Scientist: An arginine flanked by two serines stands at the start of a helix in our target, a winged helix-turn-helix transcriptional regulator from Brevibacterium. What does a binder need to fit around it?

The target sequence is: MLTITNHLDVMNRLGRAMADPTRSRILLMLLEGPNHPAVISRELGLSRSNVSNHLACLRDCGIVVAEPEGRKTRYEIADPHLTRALTALLETTLAVDQGASCIDPACSVPTRCKMEAGA

The starting minibinder, 82 residues long, is: HLSLEEQAAILKQMLINLKFHYDLTMMFYYDEIDELKAAKGDKKKEKKYKKEIKNFKTMMKNLKKQIKAVTKALKAVIAAMQ

Folding the sequences together gives this model.
Amino acid sequence: MLTITNHLDVMNRLGRAMADPTRSRILLMLLEGPNHPAVISRELGLSRSNVSNHLACLRDCGIVVAEPEGRKTRYEIADPHLTRALTALLETTLAVDQGASCIDPACSVPTRCKMEAGA
Amino acid sequence: HLSLEEQAAILKQMLINLKFHYDLTMMFYYDEIDELKAAKGDKKKEKKYKKEIKNFKTMMKNLKKQIKAVTKALKAVIAAMQ
Repeated sequence: MLTITNHLDVMNRLGRAMADPTRSRILLMLLEGPNHPAVISRELGLSRSNVSNHLACLRDCGIVVAEPEGRKTRYEIADPHLTRALTALLETTLAVDQGASCIDPACSVPTRCKMEAGA
Repeated sequence: HLSLEEQAAILKQMLINLKFHYDLTMMFYYDEIDELKAAKGDKKKEKKYKKEIKNFKTMMKNLKKQIKAVTKALKAVIAAMQ
């Protein structure tokens, strides 16, 4: 008997993390290599407290790990498989028709797809 | 339904994560105080750093509340196992 829950959980955790634009920007920096909150804050123009909260969320989800380095803390992506997957994702081209919504109106998931009709 | 052992394991992991976040936030709080001292005479930087210090204080207060709540829940689960 096969268990199928691990892959779904991994996908859902990653999806929730990337749904926030700020966390996605932080993840993009970490794809370039390990980094520190102060550097991320400066480079992205975000407050240190904002960066700290997002990094905590990413750590709690298992997406990043933190290593103390004296008075600094170094963050990096937790798993090389995840680094490869996100790198491959960034090489994707999304082709869309002009005016097409990201959310397909035919989507039958009512609470997830709150479509604003042009009415 | 989670067993008492499973509930305790989850709460223990939550405490580890919360305490790590609290310690990290405290480290940043003291770093920001040092930045404020170094910015003496620069009113724009002083205002920025004072705002961040207040944010870190609020974060530590909220984390301390969460640590208390999870600690209480863990103690109750452990007591129920006896």

Colleague: That is the target's Arg48. We can compare each candidate with the parent sequence, meaning the best design so far. All the structures and outcomes here are computed predictions, and none has been checked by experiment.

Scientist: What happens with binder Met59 to Tyr, in the second helix?

Colleague: The starting binder has no reliable placement on the target, so Met59 has no partners to name. The candidate comes out behind in the prediction. Its placement is also uncertain, so contacts cannot explain why.

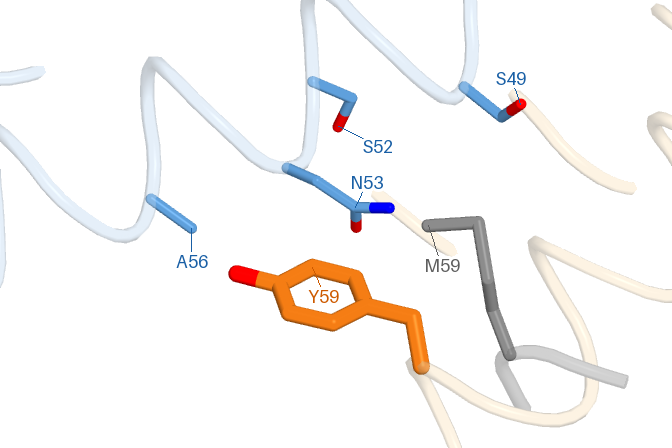
Met59 to Tyr is shown near target Ser49, Ser52, Asn53 and Ala56, with the old side chain gray, the new one orange and target residues blue. The close-ups each come from a single predicted structure, whose polar contacts are dashed; the text counts only contacts that most of the models share.

Scientist: And His21 to Ile with Glu32 to Tyr, in the binder's first helix?

Colleague: Neither old residue has dependable contacts. The modelled interaction gets weaker, still without a settled pose, and I cannot separate the two replacements.

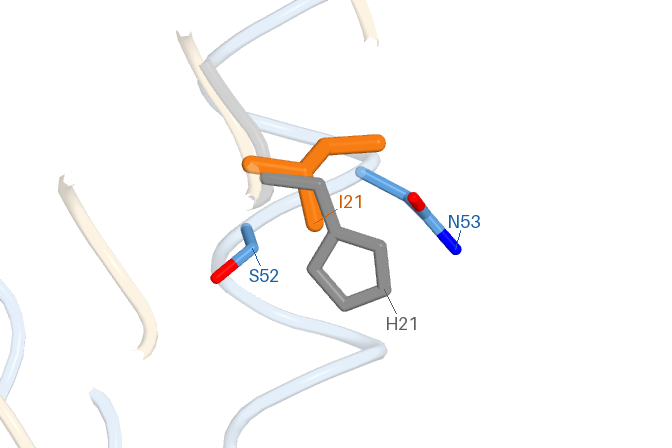
His21 to Ile appears with target Ser52 and Asn53, the old binder overlaid on the new pose.

Scientist: What about Thr25 to Gly in the first helix and Glu52 to Gln in the second?

Colleague: Their partners are likewise unknown. This pair falls behind in the prediction, with no trustworthy structure to suggest a cause.

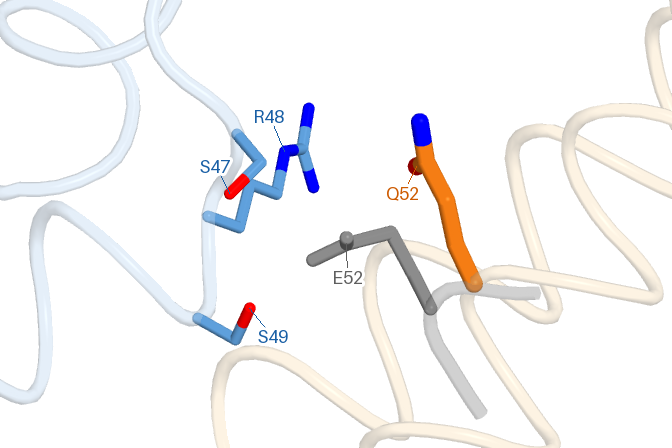
Glu52 to Gln is drawn beside target Ser47, Arg48 and Ser49.

Scientist: Does Asn55 to Asp, in the binder's second helix, make a difference?

Colleague: Asn55 has no assignable contacts, and the prediction stays about level. The added negative charge leaves the pose unresolved, and the starting design remains the parent sequence.

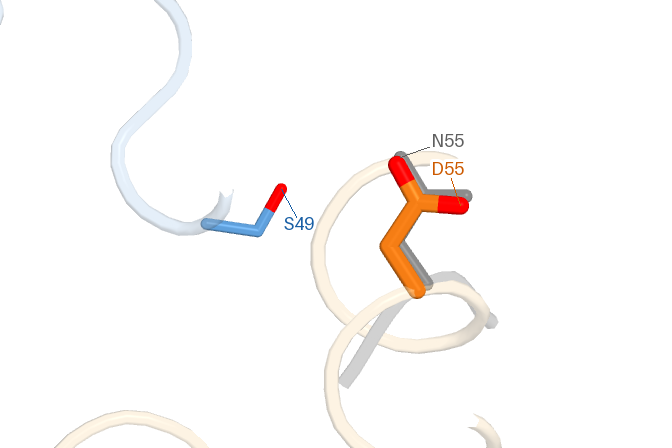
Asn55 to Asp is shown with target Ser49.

Scientist: How does Phe28 to Leu fare, in the first helix?

Colleague: The old ring cannot be placed with confidence. This candidate comes out ahead in the prediction and becomes the parent sequence. A defined pose emerges, although Leu28 only grazes target Arg48 and Ser52. The benefit may come from removing bulk that keeps the helix from settling.

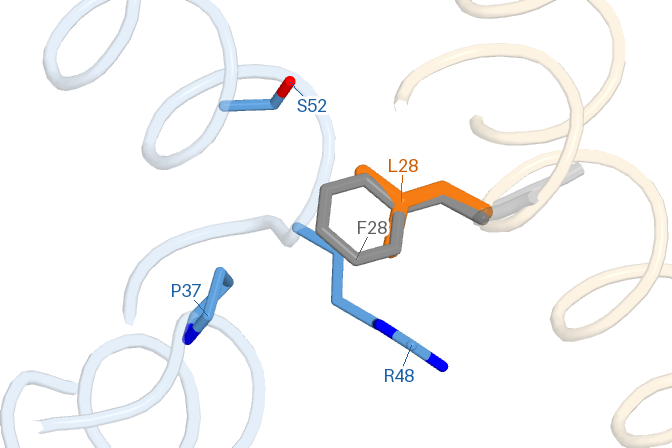
Phe28 to Leu appears among target Pro37, Arg48 and Ser52.

Scientist: Next comes Phe20 to Lys with Phe56 to Asn, one in each of those binder helices.

Colleague: Phe20 rests against target Arg59, Ala66 and Pro68, and Phe56 against target Arg48 and Ser49. The modelled interaction gets much weaker, and the pose becomes uncertain. Lost nonpolar packing could be responsible, as could placing lysine near an arginine, but neither replacement is isolated.

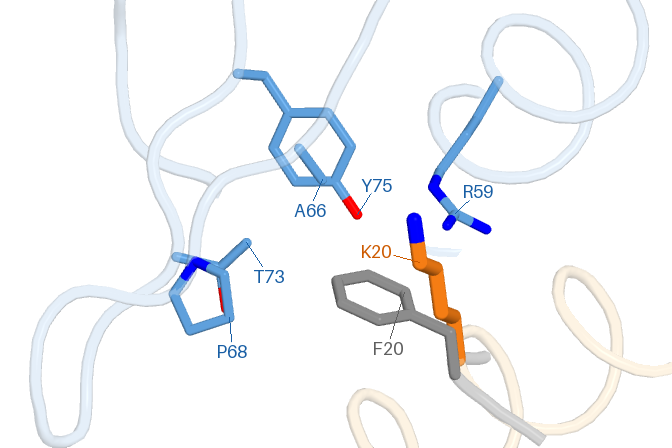
Phe20 to Lys is overlaid on the earlier pose, near target Arg59, Ala66 and Pro68.

Scientist: And binder Phe56 to Leu alone?

Colleague: That exchanges the same ring lying against target Arg48 and Ser49. The candidate comes out far ahead in the prediction and is carried forward. Leucine keeps both partners, while binder His21 gains hydrogen bonds to target Ser52 and Asn53. Some packing elsewhere, on target Ala66, Arg71 and Asn53, drops away. A smaller nonpolar side chain probably lets the binder reseat itself, improving polar contacts away from the replacement.

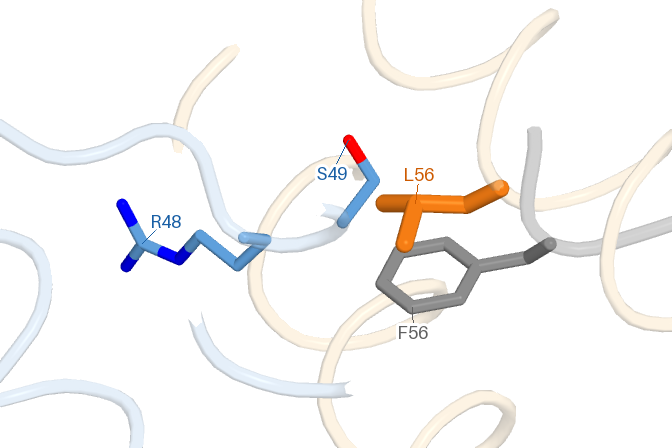
Phe56 to Leu is drawn against target Arg48 and Ser49.

Scientist: What do Leu24 to Glu and Glu52 to Asp do together?

Colleague: Leu24, in the binder's first helix, nestles among target Pro37, Ser52, Leu55 and Tyr75. Binder Glu52 hydrogen-bonds to target Ser49 and the backbone of Arg48 and Ser49. The pair lands far behind in the prediction. Asp52 keeps those bonds, and Glu24 makes new ones to target Ser52, Thr73 and Tyr75, but most of leucine's packing disappears, as do some bonds from binder His21 and Thr25. Burying a charge plausibly costs more than the new bonds repay, though Asp52 may also contribute.

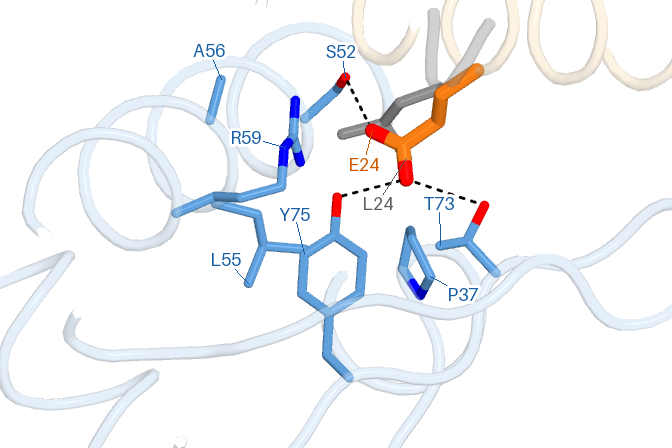
Leu24 to Glu is shown amid target Pro37, Ser52, Leu55, Thr73 and Tyr75.

Scientist: Suppose the binder takes Thr25 to Ala along with Leu56 to Phe.

Colleague: Thr25 hydrogen-bonds to target Ser52, and Leu56 lies against target Arg48 and Ser49. The modelled interaction gets weaker. Alanine has no lasting contact, phenylalanine keeps leucine's partners, and binder His21 loses its hydrogen bonds. That fits the earlier comparison at position 56, so I cannot blame the alanine.

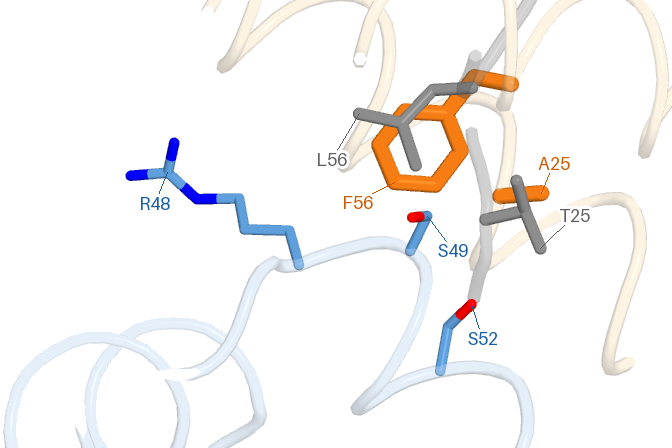
Leu56 to Phe and Thr25 to Ala appear with target Arg48, Ser49 and Ser52.

Scientist: What about binder Leu24 to Phe?

Colleague: Leucine occupies the patch formed by target Pro37, Ser52, Leu55 and Tyr75. The prediction puts this candidate far behind, without a reliable pose. Since phenylalanine is also nonpolar, size or shape is the likely difficulty.

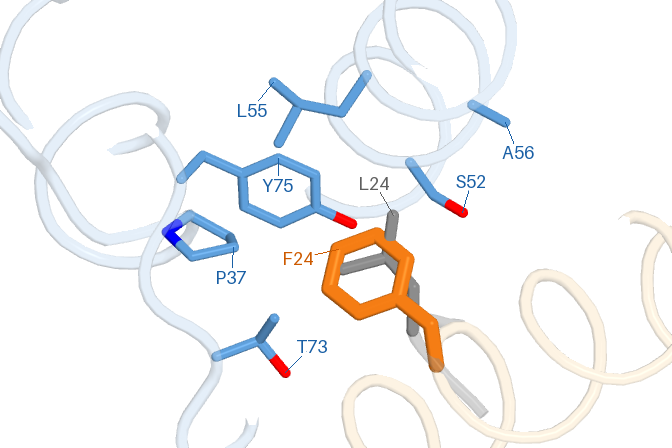
Leu24 to Phe is drawn among target Pro37, Ser52, Leu55 and Tyr75.

Scientist: And Leu24 to Tyr?

Colleague: Starting from the same leucine contacts, the modelled interaction gets much weaker. The binder again has no settled placement, so adding a hydroxyl apparently does not make a ring acceptable here.

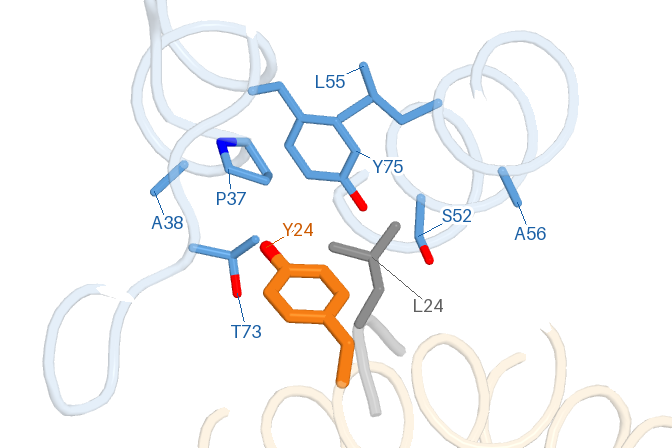
Leu24 to Tyr appears near target Pro37, Ala38, Ser52, Leu55 and Tyr75.

Scientist: How about Phe20 to Asn with Met27 to Glu, both in the binder's first helix?

Colleague: In this parent sequence, Phe20 touches target Arg59, and Met27 touches target Pro37 and Lys72. The candidate comes out ahead in the prediction, and both replacements are kept. Asn20 still meets Arg59. Glu27 lies along the target strand at Lys72 and Thr73, hydrogen-bonding to the threonine's backbone and side chain, while binder Asp31 gains contact with target Ala38. A carboxylate seems suited to those strand donors, though the credit belongs to the pair.

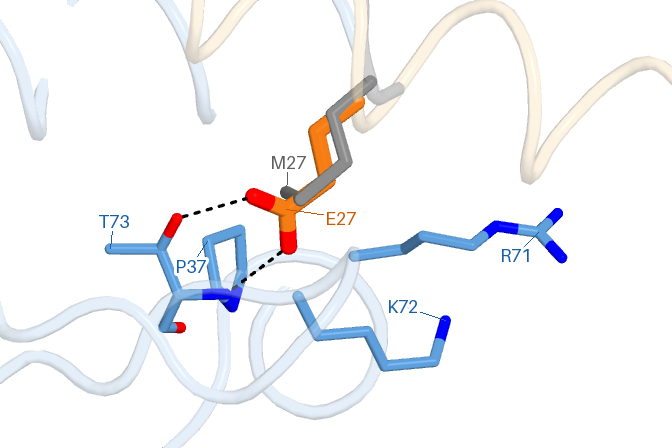
Met27 to Glu is shown beside target Pro37, Arg71, Lys72 and Thr73.

Scientist: What follows from binder Met59 to Arg?

Colleague: Methionine leans on target Ser49. With arginine, the modelled interaction gets much weaker, even though it keeps that packing and adds hydrogen bonds to target Ser49 and Asn53. The contacts do not explain this, although extra positive charge may be unwelcome near an arginine-rich surface.

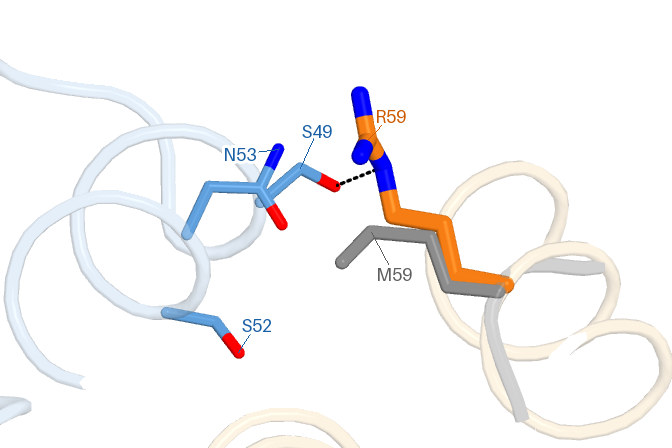
Met59 to Arg is drawn with target Ser49, Ser52 and Asn53.

Scientist: And Glu27 to Ile combined with Leu28 to Ser?

Colleague: Binder Glu27 holds the target strand at Lys72 and Thr73, and Leu28 now sits against target Pro37, Ala38, Arg48 and Ser52. This candidate falls far behind in the prediction and has no dependable pose. Isoleucine cannot make glutamate's hydrogen bonds, and serine offers little nonpolar surface, so either loss could matter.

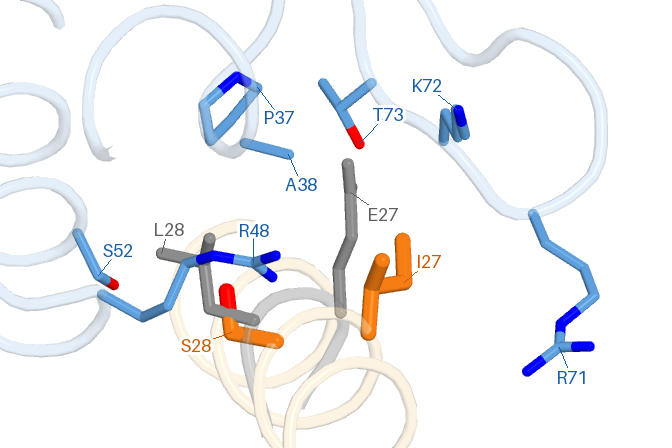
Glu27 to Ile and Leu28 to Ser appear with target Pro37, Ala38, Arg48, Ser52, Lys72 and Thr73.

Scientist: What does Leu28 to Phe do in the current parent sequence?

Colleague: Leucine has the partners I just named, and exchanging it makes the modelled interaction much weaker. The ring keeps them all and also reaches target Val51. However, binder Glu27 loses its packing and backbone bond with target Thr73, and binder Asp31 leaves target Ala38. The extra bulk seems to gain local contact at its neighbors' expense.

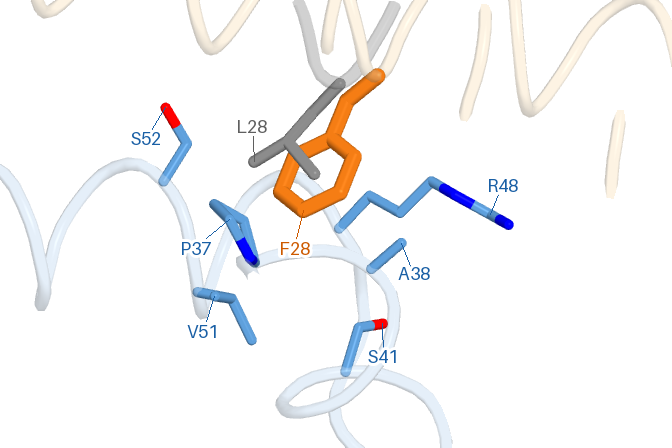
Leu28 to Phe is shown among target Pro37, Ala38, Arg48, Val51 and Ser52.

Scientist: How does binder Leu56 to Asp compare?

Colleague: Leucine covers target Arg48 and Ser49. The candidate comes out behind in the prediction. Aspartate touches Ser49 and bonds to its backbone, but does not pair with Arg48. Meanwhile, binder Glu32 loses its salt bridge to that arginine, and binder Glu52 loses its backbone bonds. Another acid may disturb those already arranged there.

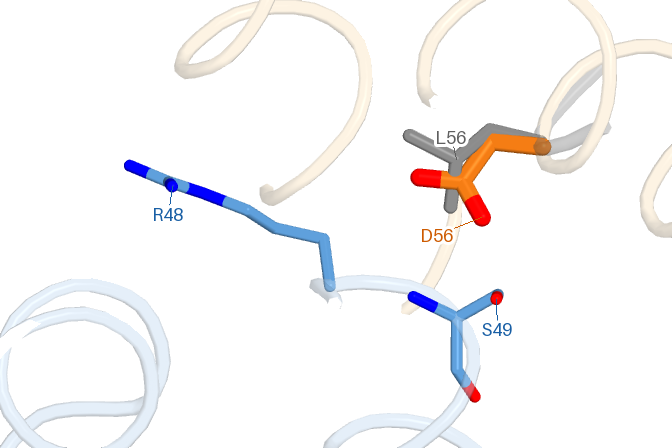
Leu56 to Asp is drawn next to target Arg48 and Ser49.

Scientist: And binder Thr25 to Tyr?

Colleague: Threonine supplies a hydrogen bond to target Ser52. The prediction places this candidate far behind. Tyrosine trades that bond for one to target Asn53 and presses against Ser49 and Ser52, while binder Asp31 and Met59 lose packing. The large ring probably shifts the binder at a closely fitting spot.

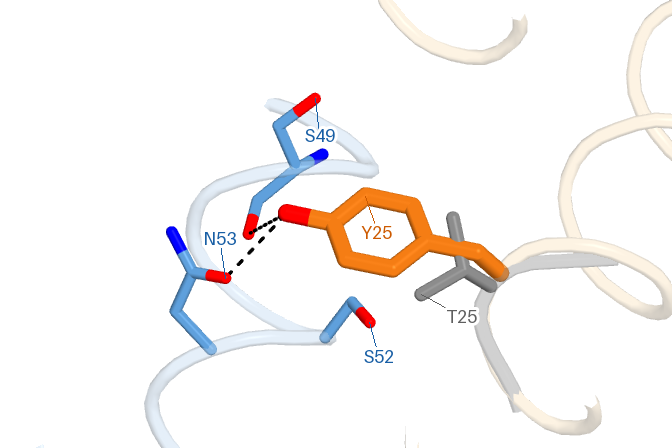
Thr25 to Tyr appears beside target Ser49, Ser52 and Asn53.

Scientist: What about Leu24 to Tyr, now that the binder carries Asn20 and Glu27?

Colleague: Leucine still contacts target Pro37, Ser52, Leu55 and Tyr75. The modelled interaction gets much weaker, and no clear pose remains. The nearby replacements apparently make no room for a ring.

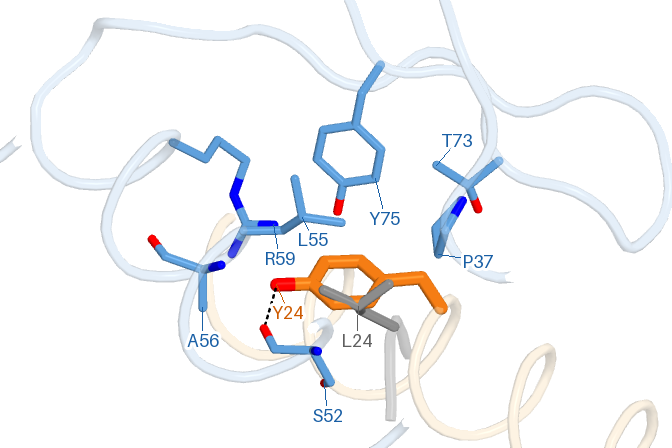
Leu24 to Tyr is shown with target Pro37, Ser52, Leu55, Arg59 and Tyr75.

Scientist: Which design is best overall?

Colleague: The one carrying Phe28 to Leu, Phe56 to Leu, Phe20 to Asn and Met27 to Glu. It comes out far ahead of the start in the prediction, with a confidently modelled interface.

Its sequence is: HLSLEEQAAILKQMLINLKNHYDLTMELYYDEIDELKAAKGDKKKEKKYKKEIKNLKTMMKNLKKQIKAVTKALKAVIAAMQ

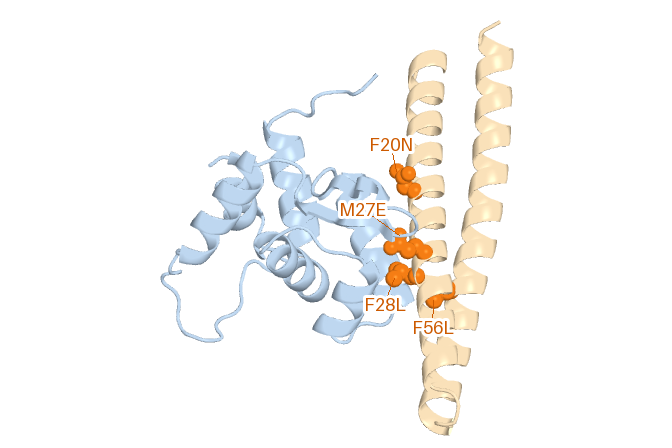
The whole complex shows the target in pale blue and the binder in pale orange, with side chains that differ from the start as orange spheres.

Scientist: So what does this target want from a binder?

Colleague: The predictions favor medium-sized nonpolar side chains surrounded by well-placed polar ones. Leucine suits binder position 24, against target Pro37, Leu55 and Tyr75; position 28, against target Pro37, Ala38 and Arg48; and position 56, against target Arg48 and Ser49. Binder Met59 adds packing on that serine.

Around these, binder His21 and Thr25 hydrogen-bond to target Ser52, with the histidine also reaching Asn53. Binder Glu27 bonds to target Thr73, and binder Glu52 to the target backbone at Arg48 and Ser49. Binder Asp31, Glu32 and Glu35 form salt bridges with target Arg48, and Glu35 also pairs with target Arg42. Binder Asn17 and Asn20 touch target Asp60 and Arg59, respectively. Most of these polar positions are never varied alone, so their individual worth is less certain.

The predictions disfavor aromatic rings at binder positions 24, 25, 28, 56 and 59, arginine at 59, aspartate at 56, and probably a charge at 24. They favor side chains that fit while preserving their neighbors' contacts, even over ones that make more hydrogen bonds of their own.